Side-chain changes in a minibinder against an SMI1/KNR4 family protein

The target is an SMI1/KNR4 family protein from Mucilaginibacter.

Target sequence: MENLVGLLSKYGFEPRSQPLALAILAAIPFELPEDYLFYLKNYETFEDFIVSEYVSLWTADELLETNEGFGITENLPNVFGIGGNGGGEFIGIEFLSNGTHRIILSDLVSLEEEYFIEIGKSFSDMLIRLDNGREWFE

Starting binder sequence: SRREIERENSKIFKEAEKIFPKHRGNAELRKLFKEFFKYIRMYKKSRDEEERRRYLRKIAEVAIEILELVNQ

Modelled complex:
């Protein structure tokens, strides 16, 4: 968490002025990874460049609606979308059958596993990769 | 600055993304949105200003086609 807090501060993530409503968290049908959940509970949404990549994280109260609207809920039942890159791709948490997860980037129009690109082993790792100047497709 | 222009364009592209969910069941619009996003990605990767301007024109052209279909 200290490394995560440092990265969030470095890129100007805004701490929440009001606690996130428990009802919003209770409605999410996934057991969210600890680091993403920490971000979600303690920080406002974020939309800016992190070095080379534009990152637009979806607001907590719109997460379910947005996942349903793009068809992620229907077509990718083991994936929870959390943001986008402004170029027709979404950032998602993929929950794996062995009880672990990873962070993926994939196409918003064609919701198929063959298009998944791993962009982190966790939300924190994704931010570390970006902080190191790593681009999604390199 | 260039970074500020890139931020403004990215915000515009993100707002355009919000239109797609309403129409994702339309095969013709899905094809146009795939093309639209393809040009956005090419624009974002390009380092050449003339090439970037050409991609912006392509983005605008596809956006017009999308809007024409949405408004039918």
């Amino acid at each position: 968490m200290e490394n995560l807090v440092g990265l969030l501060s470095k890129y100007g993530f805004e701490p929440r002025s009001q606690p996130l409503a428990l009802a919003i968290l209770a409605a999410i049908p996934f057991e969210l990874p600890e680091d993403y959940l920490f971000y979600l509970k303690n920080y406002e949404t974020f939309e800016d460049f992190i070095v080379s990549e534009y990152v637009s994280l979806w607001t907590a109260d719109e997460l379910l609606e947005t996942n349903e609207g793009f068809g992620i809920t229907e077509n990718l039942p083991n994936v929870f979308g959390i943001g986008g890159n402004g170029g027709g791709e979404f950032i998602g948490i993929e929950f794996l059958s062995n009880g672990t997860h990873r962070i993926i980037l994939s196409d918003l129009v064609s919701l198929e596993e063959e298009y998944f690109i791993e962009i982190g082993k966790s939300f924190s790792d994704m931010l570390i990769r970006l902080d190191n100047g790593r681009e999604w497709f390199e | 600055s260039r970074r500020e222009i890139e931020r403004e364009n990215s915000k515009i592209f993100k707002e355009a993304e919000k239109i797609f969910p309403k129409h994702r069941g339309n095969a013709e619009l899905r094809k146009l949105f795939k093309e639209f996003f393809k040009y956005i990605r090419m624009y974002k990767k390009s380092r050449d200003e003339e090439e970037r301007r050409r991609y912006l024109r392509k983005i605008a052209e596809v956006a017009i086609e999308i809007l024409e279909l949405v408004n039918q």

All structures here are predicted, and every statement about binding is computed from them rather than measured.

Round 1 changes the binder from S to T at position 10, R to I at position 24 and K to I at position 45. Once these changes are made, it is predicted to bind far more loosely. In the starting binder, S10 rests against target Y54, K45 grazes target F137, and the loop residue R24 touches target F70, hydrogen bonds to the G69 backbone and pairs with E74. The variant cannot be placed reliably, and no single change can be blamed. The starting design remains the incumbent, the best so far and the basis of the next round.

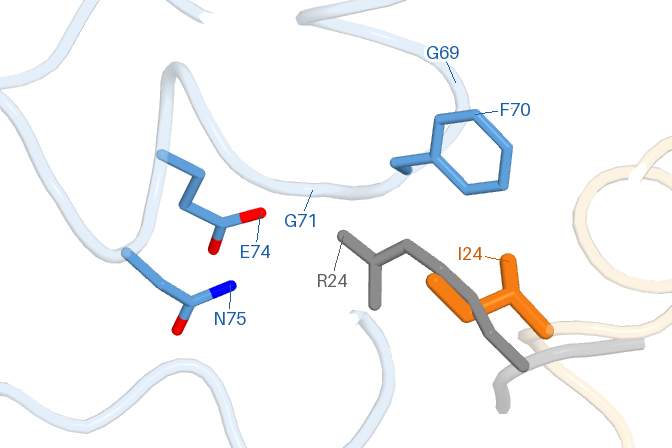
R to I at position 24 near target G69, F70 and E74, with the old side chain gray, the new one orange and target residues blue. These views use one predicted model apiece and draw its polar contacts as dashes; the text counts only contacts that most of the models share.

In round 2, F to Y at position 13, R to Q at position 24 and K to A at position 44 are together expected to weaken the complex greatly. Binder F13 lies at the edge of target G86, and binder K44 donates a hydrogen bond to the target N85 backbone. Alanine cannot make that bond, nor can glutamine keep the R24 salt bridge, but the variant's placement is uncertain and the effects cannot be separated. The incumbent stays.

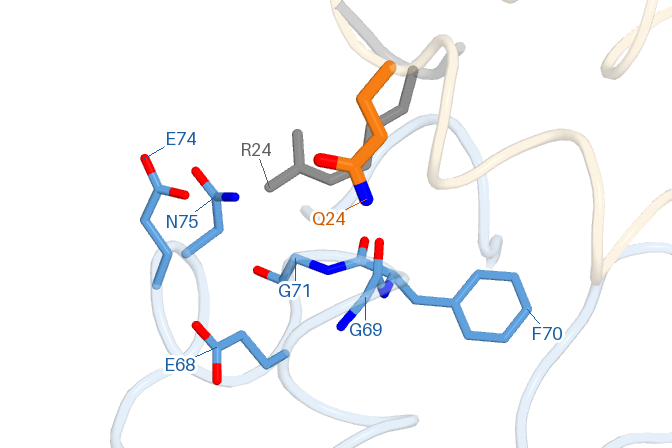
R to Q at position 24, overlaid on the earlier pose, near target G69, F70 and E74.

For round 3, the prediction is that I to V at position 40 leaves binding about unchanged. Both side chains, on binder helix 2, only brush target G86 and G87, although binder F37 loses contact with target V109. The change is not kept.

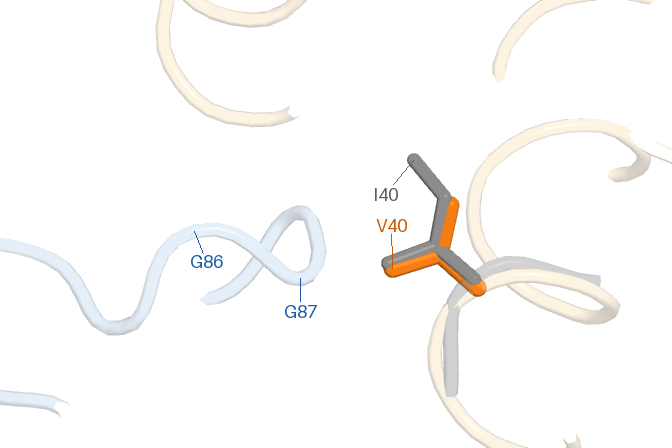
I to V at position 40, beside target G86 and G87.

Round 4 tries I to Q at position 40; modelled binding drops sharply. The light contact with target G86 and G87 gives way to a complex with no dependable arrangement. A longer, polar side chain may be hard to bury beside this glycine loop, and the incumbent stands.

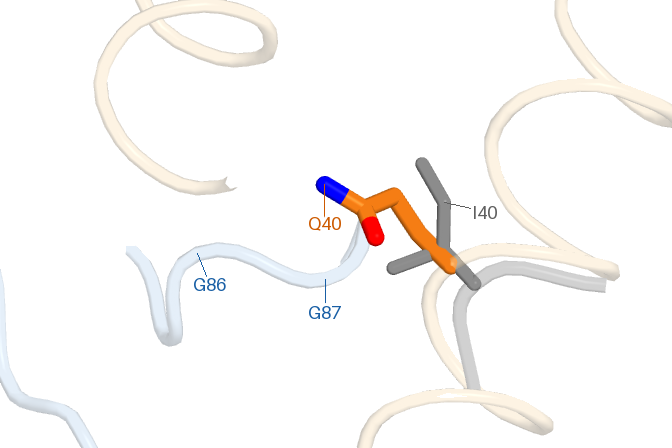
I to Q at position 40, beside target G86 and G87.

Round 5 combines S to T at position 10, P to Y at position 21 and I to V at position 40. With these in place, the binder is predicted to bind more tightly. On helix 1, T10 keeps the contact with target Y54 and Y21 those with target G69 and F70, while V40 now sits against target G87. Binder K14 and F20 gain contacts with target G86 and L108, respectively. Binder R7 stops packing against target D48, and binder R24 lets go of target F70 and E74. An aromatic ring plausibly suits F70, but the credit belongs to the set, which becomes the incumbent.

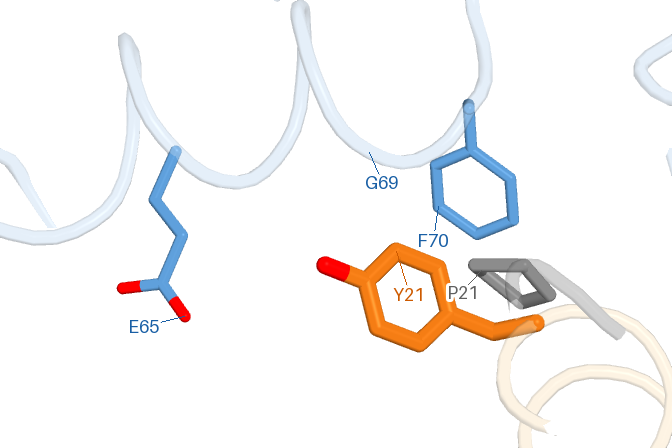
P to Y at position 21, near target E65, G69 and F70.

In round 6, R to F at position 47 is expected to weaken the complex. This binder loop arginine forms a salt bridge with target E135, whereas phenylalanine finds no lasting partner. Binder R24 regains target F70 and binder K14 loses target G86, but the missing charge pair is the likeliest cause. R47 is retained.

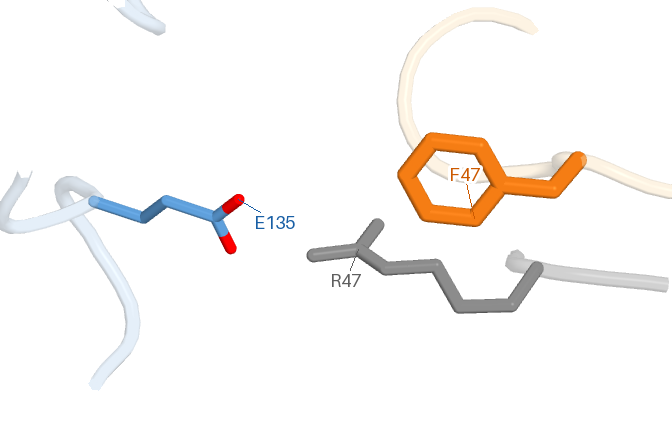
R to F at position 47, near target E135.

The calculation for round 7 suggests that F to L at position 13 greatly weakens binding. F13, on helix 1, only skims target G86 and G87, and leucine skims G86 alone. However, binder V40 also loses its packing against target G87, and binder K44 its bond to target N85. The ring may therefore brace the neighbouring helix against the target loop. F13 stays.

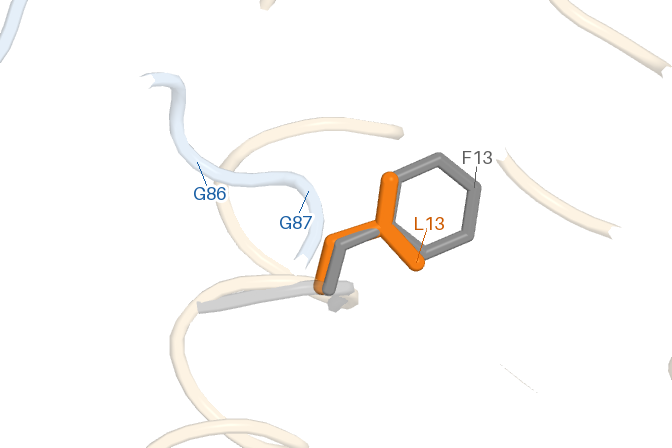
F to L at position 13, beside target G86 and G87.

Round 8 tries K to Q at position 45; modelled binding holds about steady. Either side chain reaches from helix 2 to lie against target F137, suggesting that charge matters little here. Binder R41 loses a salt bridge to target D107 at no evident cost. The incumbent is unchanged.

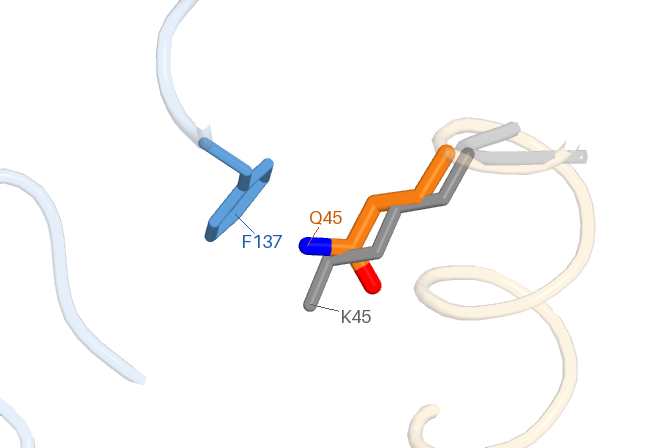
K to Q at position 45, beside target F137.

Once V to I at position 40 is introduced in round 9, the binder is predicted to bind more loosely. Valine fits against target G87, while the larger isoleucine hardly meets it. This reversal isolates a contribution from V40, which is kept. Since the two were equivalent in round 3, the preference appears to depend on T10, Y21 or both.

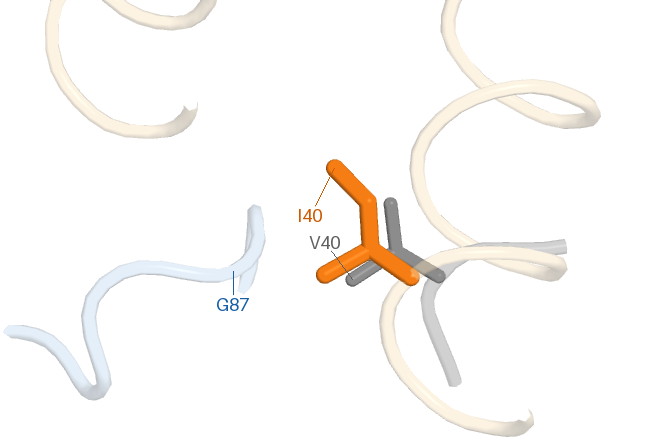
V to I at position 40, beside target G87.

In round 10, R to Y at position 47 is expected to weaken the complex. A hydrogen bond replaces the salt bridge to target E135, and binder F20 loses target L108. A neutral donor seems a poor substitute for a positive charge, and the change is dropped.

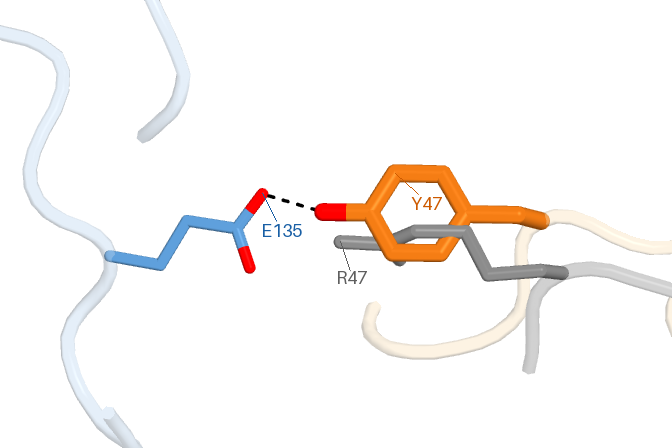
R to Y at position 47, near target E135.

For round 11, the prediction is that R to N at position 47 weakens binding. The short amide holds neither target E135 nor any other target residue steadily, and binder F20 again loses target L108. All three uncharged replacements point to the value of the salt bridge, and R47 remains.

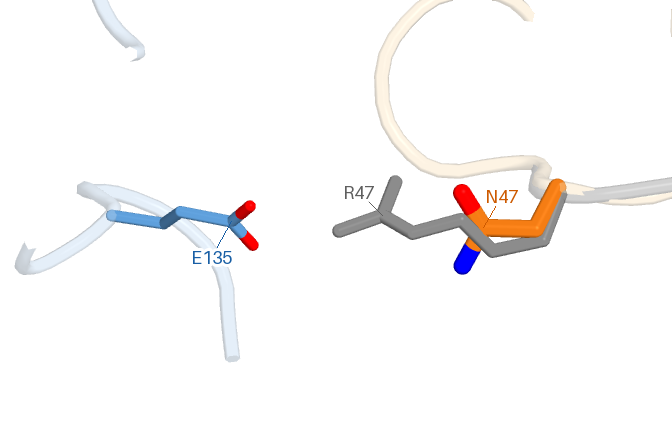
R to N at position 47, near target E135.

Round 12 tries E to I at position 6; modelled binding drops. Both side chains, on helix 1, lie against target F49, so the contacts do not explain the loss. The incumbent keeps E6.

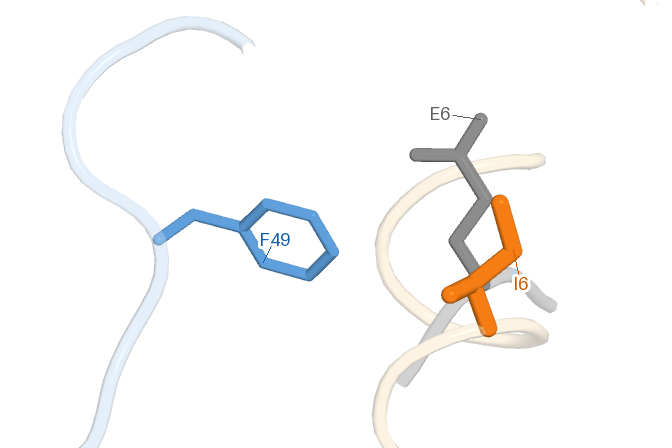
E to I at position 6, beside target F49.

With R to N at position 41 in round 13, the binder is predicted to bind far more loosely. R41, on helix 2, packs against target E89 and forms salt bridges with both E89 and D107. Asparagine instead hydrogen bonds to the target G87 backbone, probably too little compensation for abandoning this acidic patch. R41 is retained.

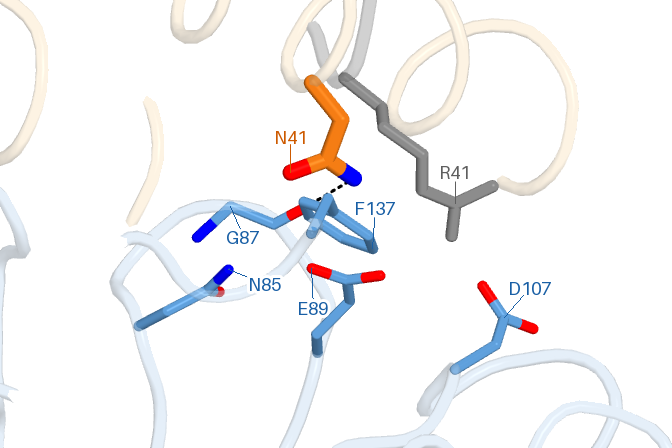
R to N at position 41, near target G87, E89 and D107.

In round 14, K to F at position 45 is expected to weaken the complex greatly. Phenylalanine contacts target F137 as lysine does, but binder R47 loses its salt bridge with target E135. The bulky ring may disturb that neighbouring pair, and it is not carried forward.

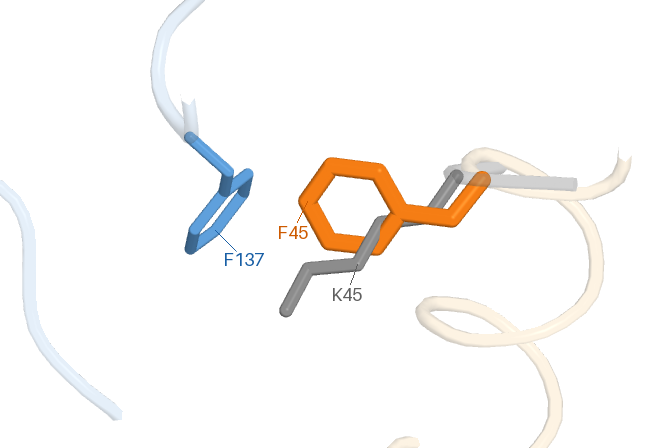
K to F at position 45, beside target F137.

The calculation for round 15 suggests that R to H at position 7 leaves binding much the same. On helix 1, histidine preserves the packing against target F49 and trades the salt bridge with target D48 for a hydrogen bond, which apparently suffices here. The incumbent keeps R7.

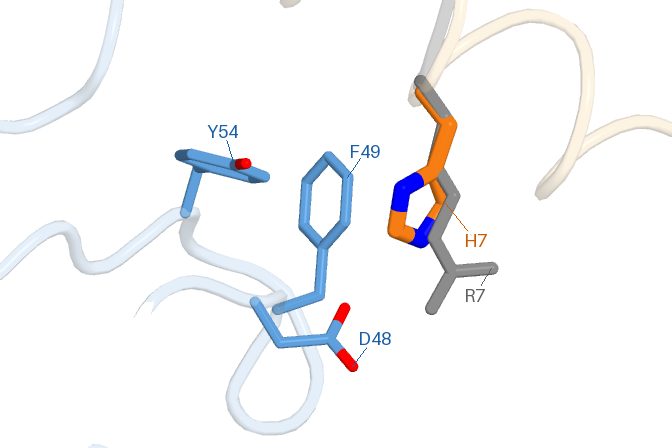
R to H at position 7, near target D48, F49 and Y54.

Round 16 tries K to I at position 45; modelled binding rises. Contact with target F137 persists, while binder R41 loses its bridge to target D107. Every residue tried here touches F137, so the advantage may lie in a compact hydrophobic group that suits the ring without disturbing binder R47. This variant becomes the incumbent.

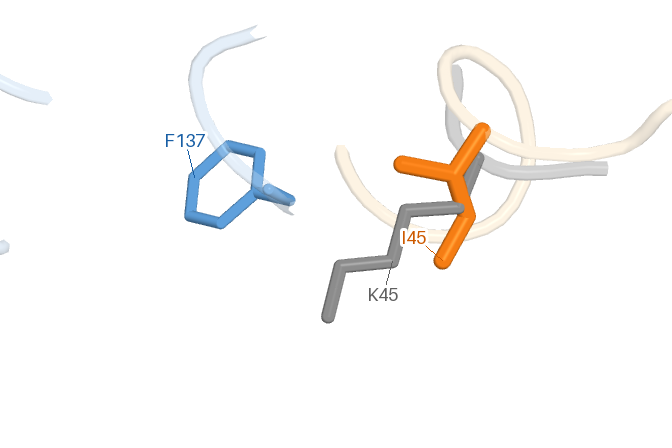
K to I at position 45, beside target F137.

Once V to L at position 70 is introduced in round 17, the binder is predicted to bind about as before. Neither side chain, on binder helix 3, makes sustained contact with the target, and the change is set aside.

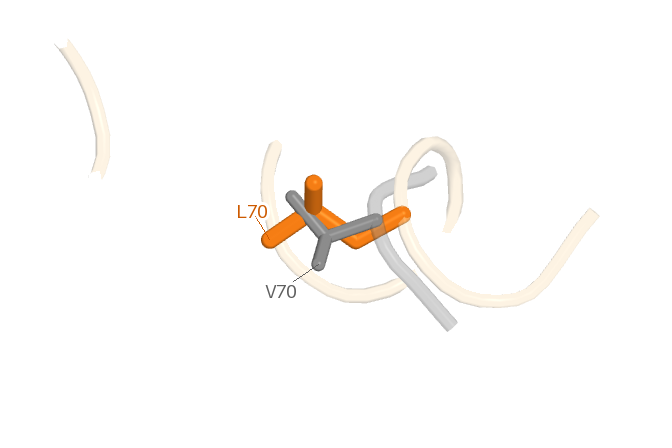
V to L at position 70, with no target residue close enough to draw.

In round 18, R to I at position 24 is expected to strengthen the complex. The incumbent's arginine touches target G69 and bonds to its backbone, but no longer pairs with target E74. Isoleucine packs against target F70 instead, and binder Y21 gains a hydrogen bond to the target E65 backbone. Hydrophobic cover for F70 plausibly outweighs the lost bond, and the change is kept. Both I24 and I45 belong to the unsuccessful set in round 1, so their benefit seems to depend on a background containing Y21, V40 or both.

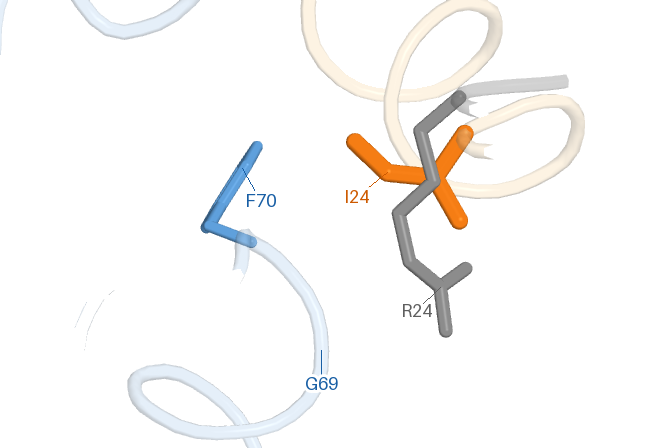
R to I at position 24, beside target G69 and F70.

The best design overall carries T10, Y21, I24, V40 and I45. Its interface is modelled with confidence, and it is predicted to bind far better than the starting design.

Final binder sequence: SRREIERENTKIFKEAEKIFYKHIGNAELRKLFKEFFKYVRMYKISRDEEERRRYLRKIAEVAIEILELVNQ

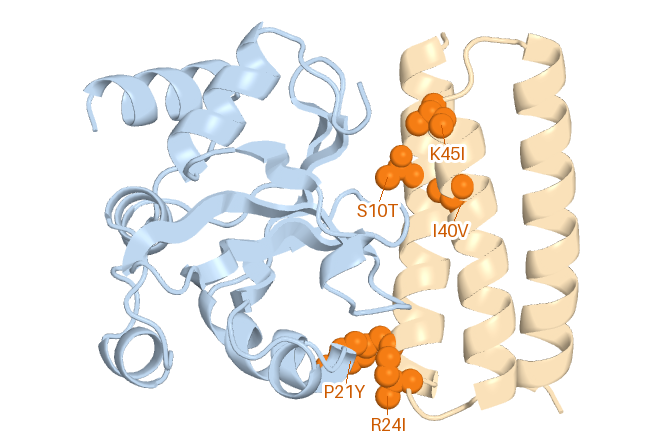
The final complex, with the target pale blue, the binder pale orange and the side chains that differ from the start as orange spheres.

The predictions favor a binder that fits closely around the target loop from N85 to G88. Binder E17 and K44 hydrogen bond to its backbone, F37 and a small nonpolar V40 pack against it, and the F13 ring appears to support the arrangement. Target F70 is best met by aromatic and aliphatic side chains, here binder F20, Y21 and I24, while binder F20, R30, K34 and F37 cover target V109. Target F137 favors the compact, hydrophobic binder I45. Along the target strands, binder R3, E6 and R7 meet F49, and binder T10 meets Y54.

The predictions also favor long, positive side chains opposite target acids, especially binder R41 at E89 and R47 at E135. Binder K14 likewise pairs with target E47, whereas a hydrogen bond from position 7 seems enough for target D48. They disfavor uncharged replacements at binder positions 41 and 47, phenylalanine at 45, leucine at 13, isoleucine at 6 and glutamine at 40, as well as isoleucine at 40 once T10 and Y21 are present.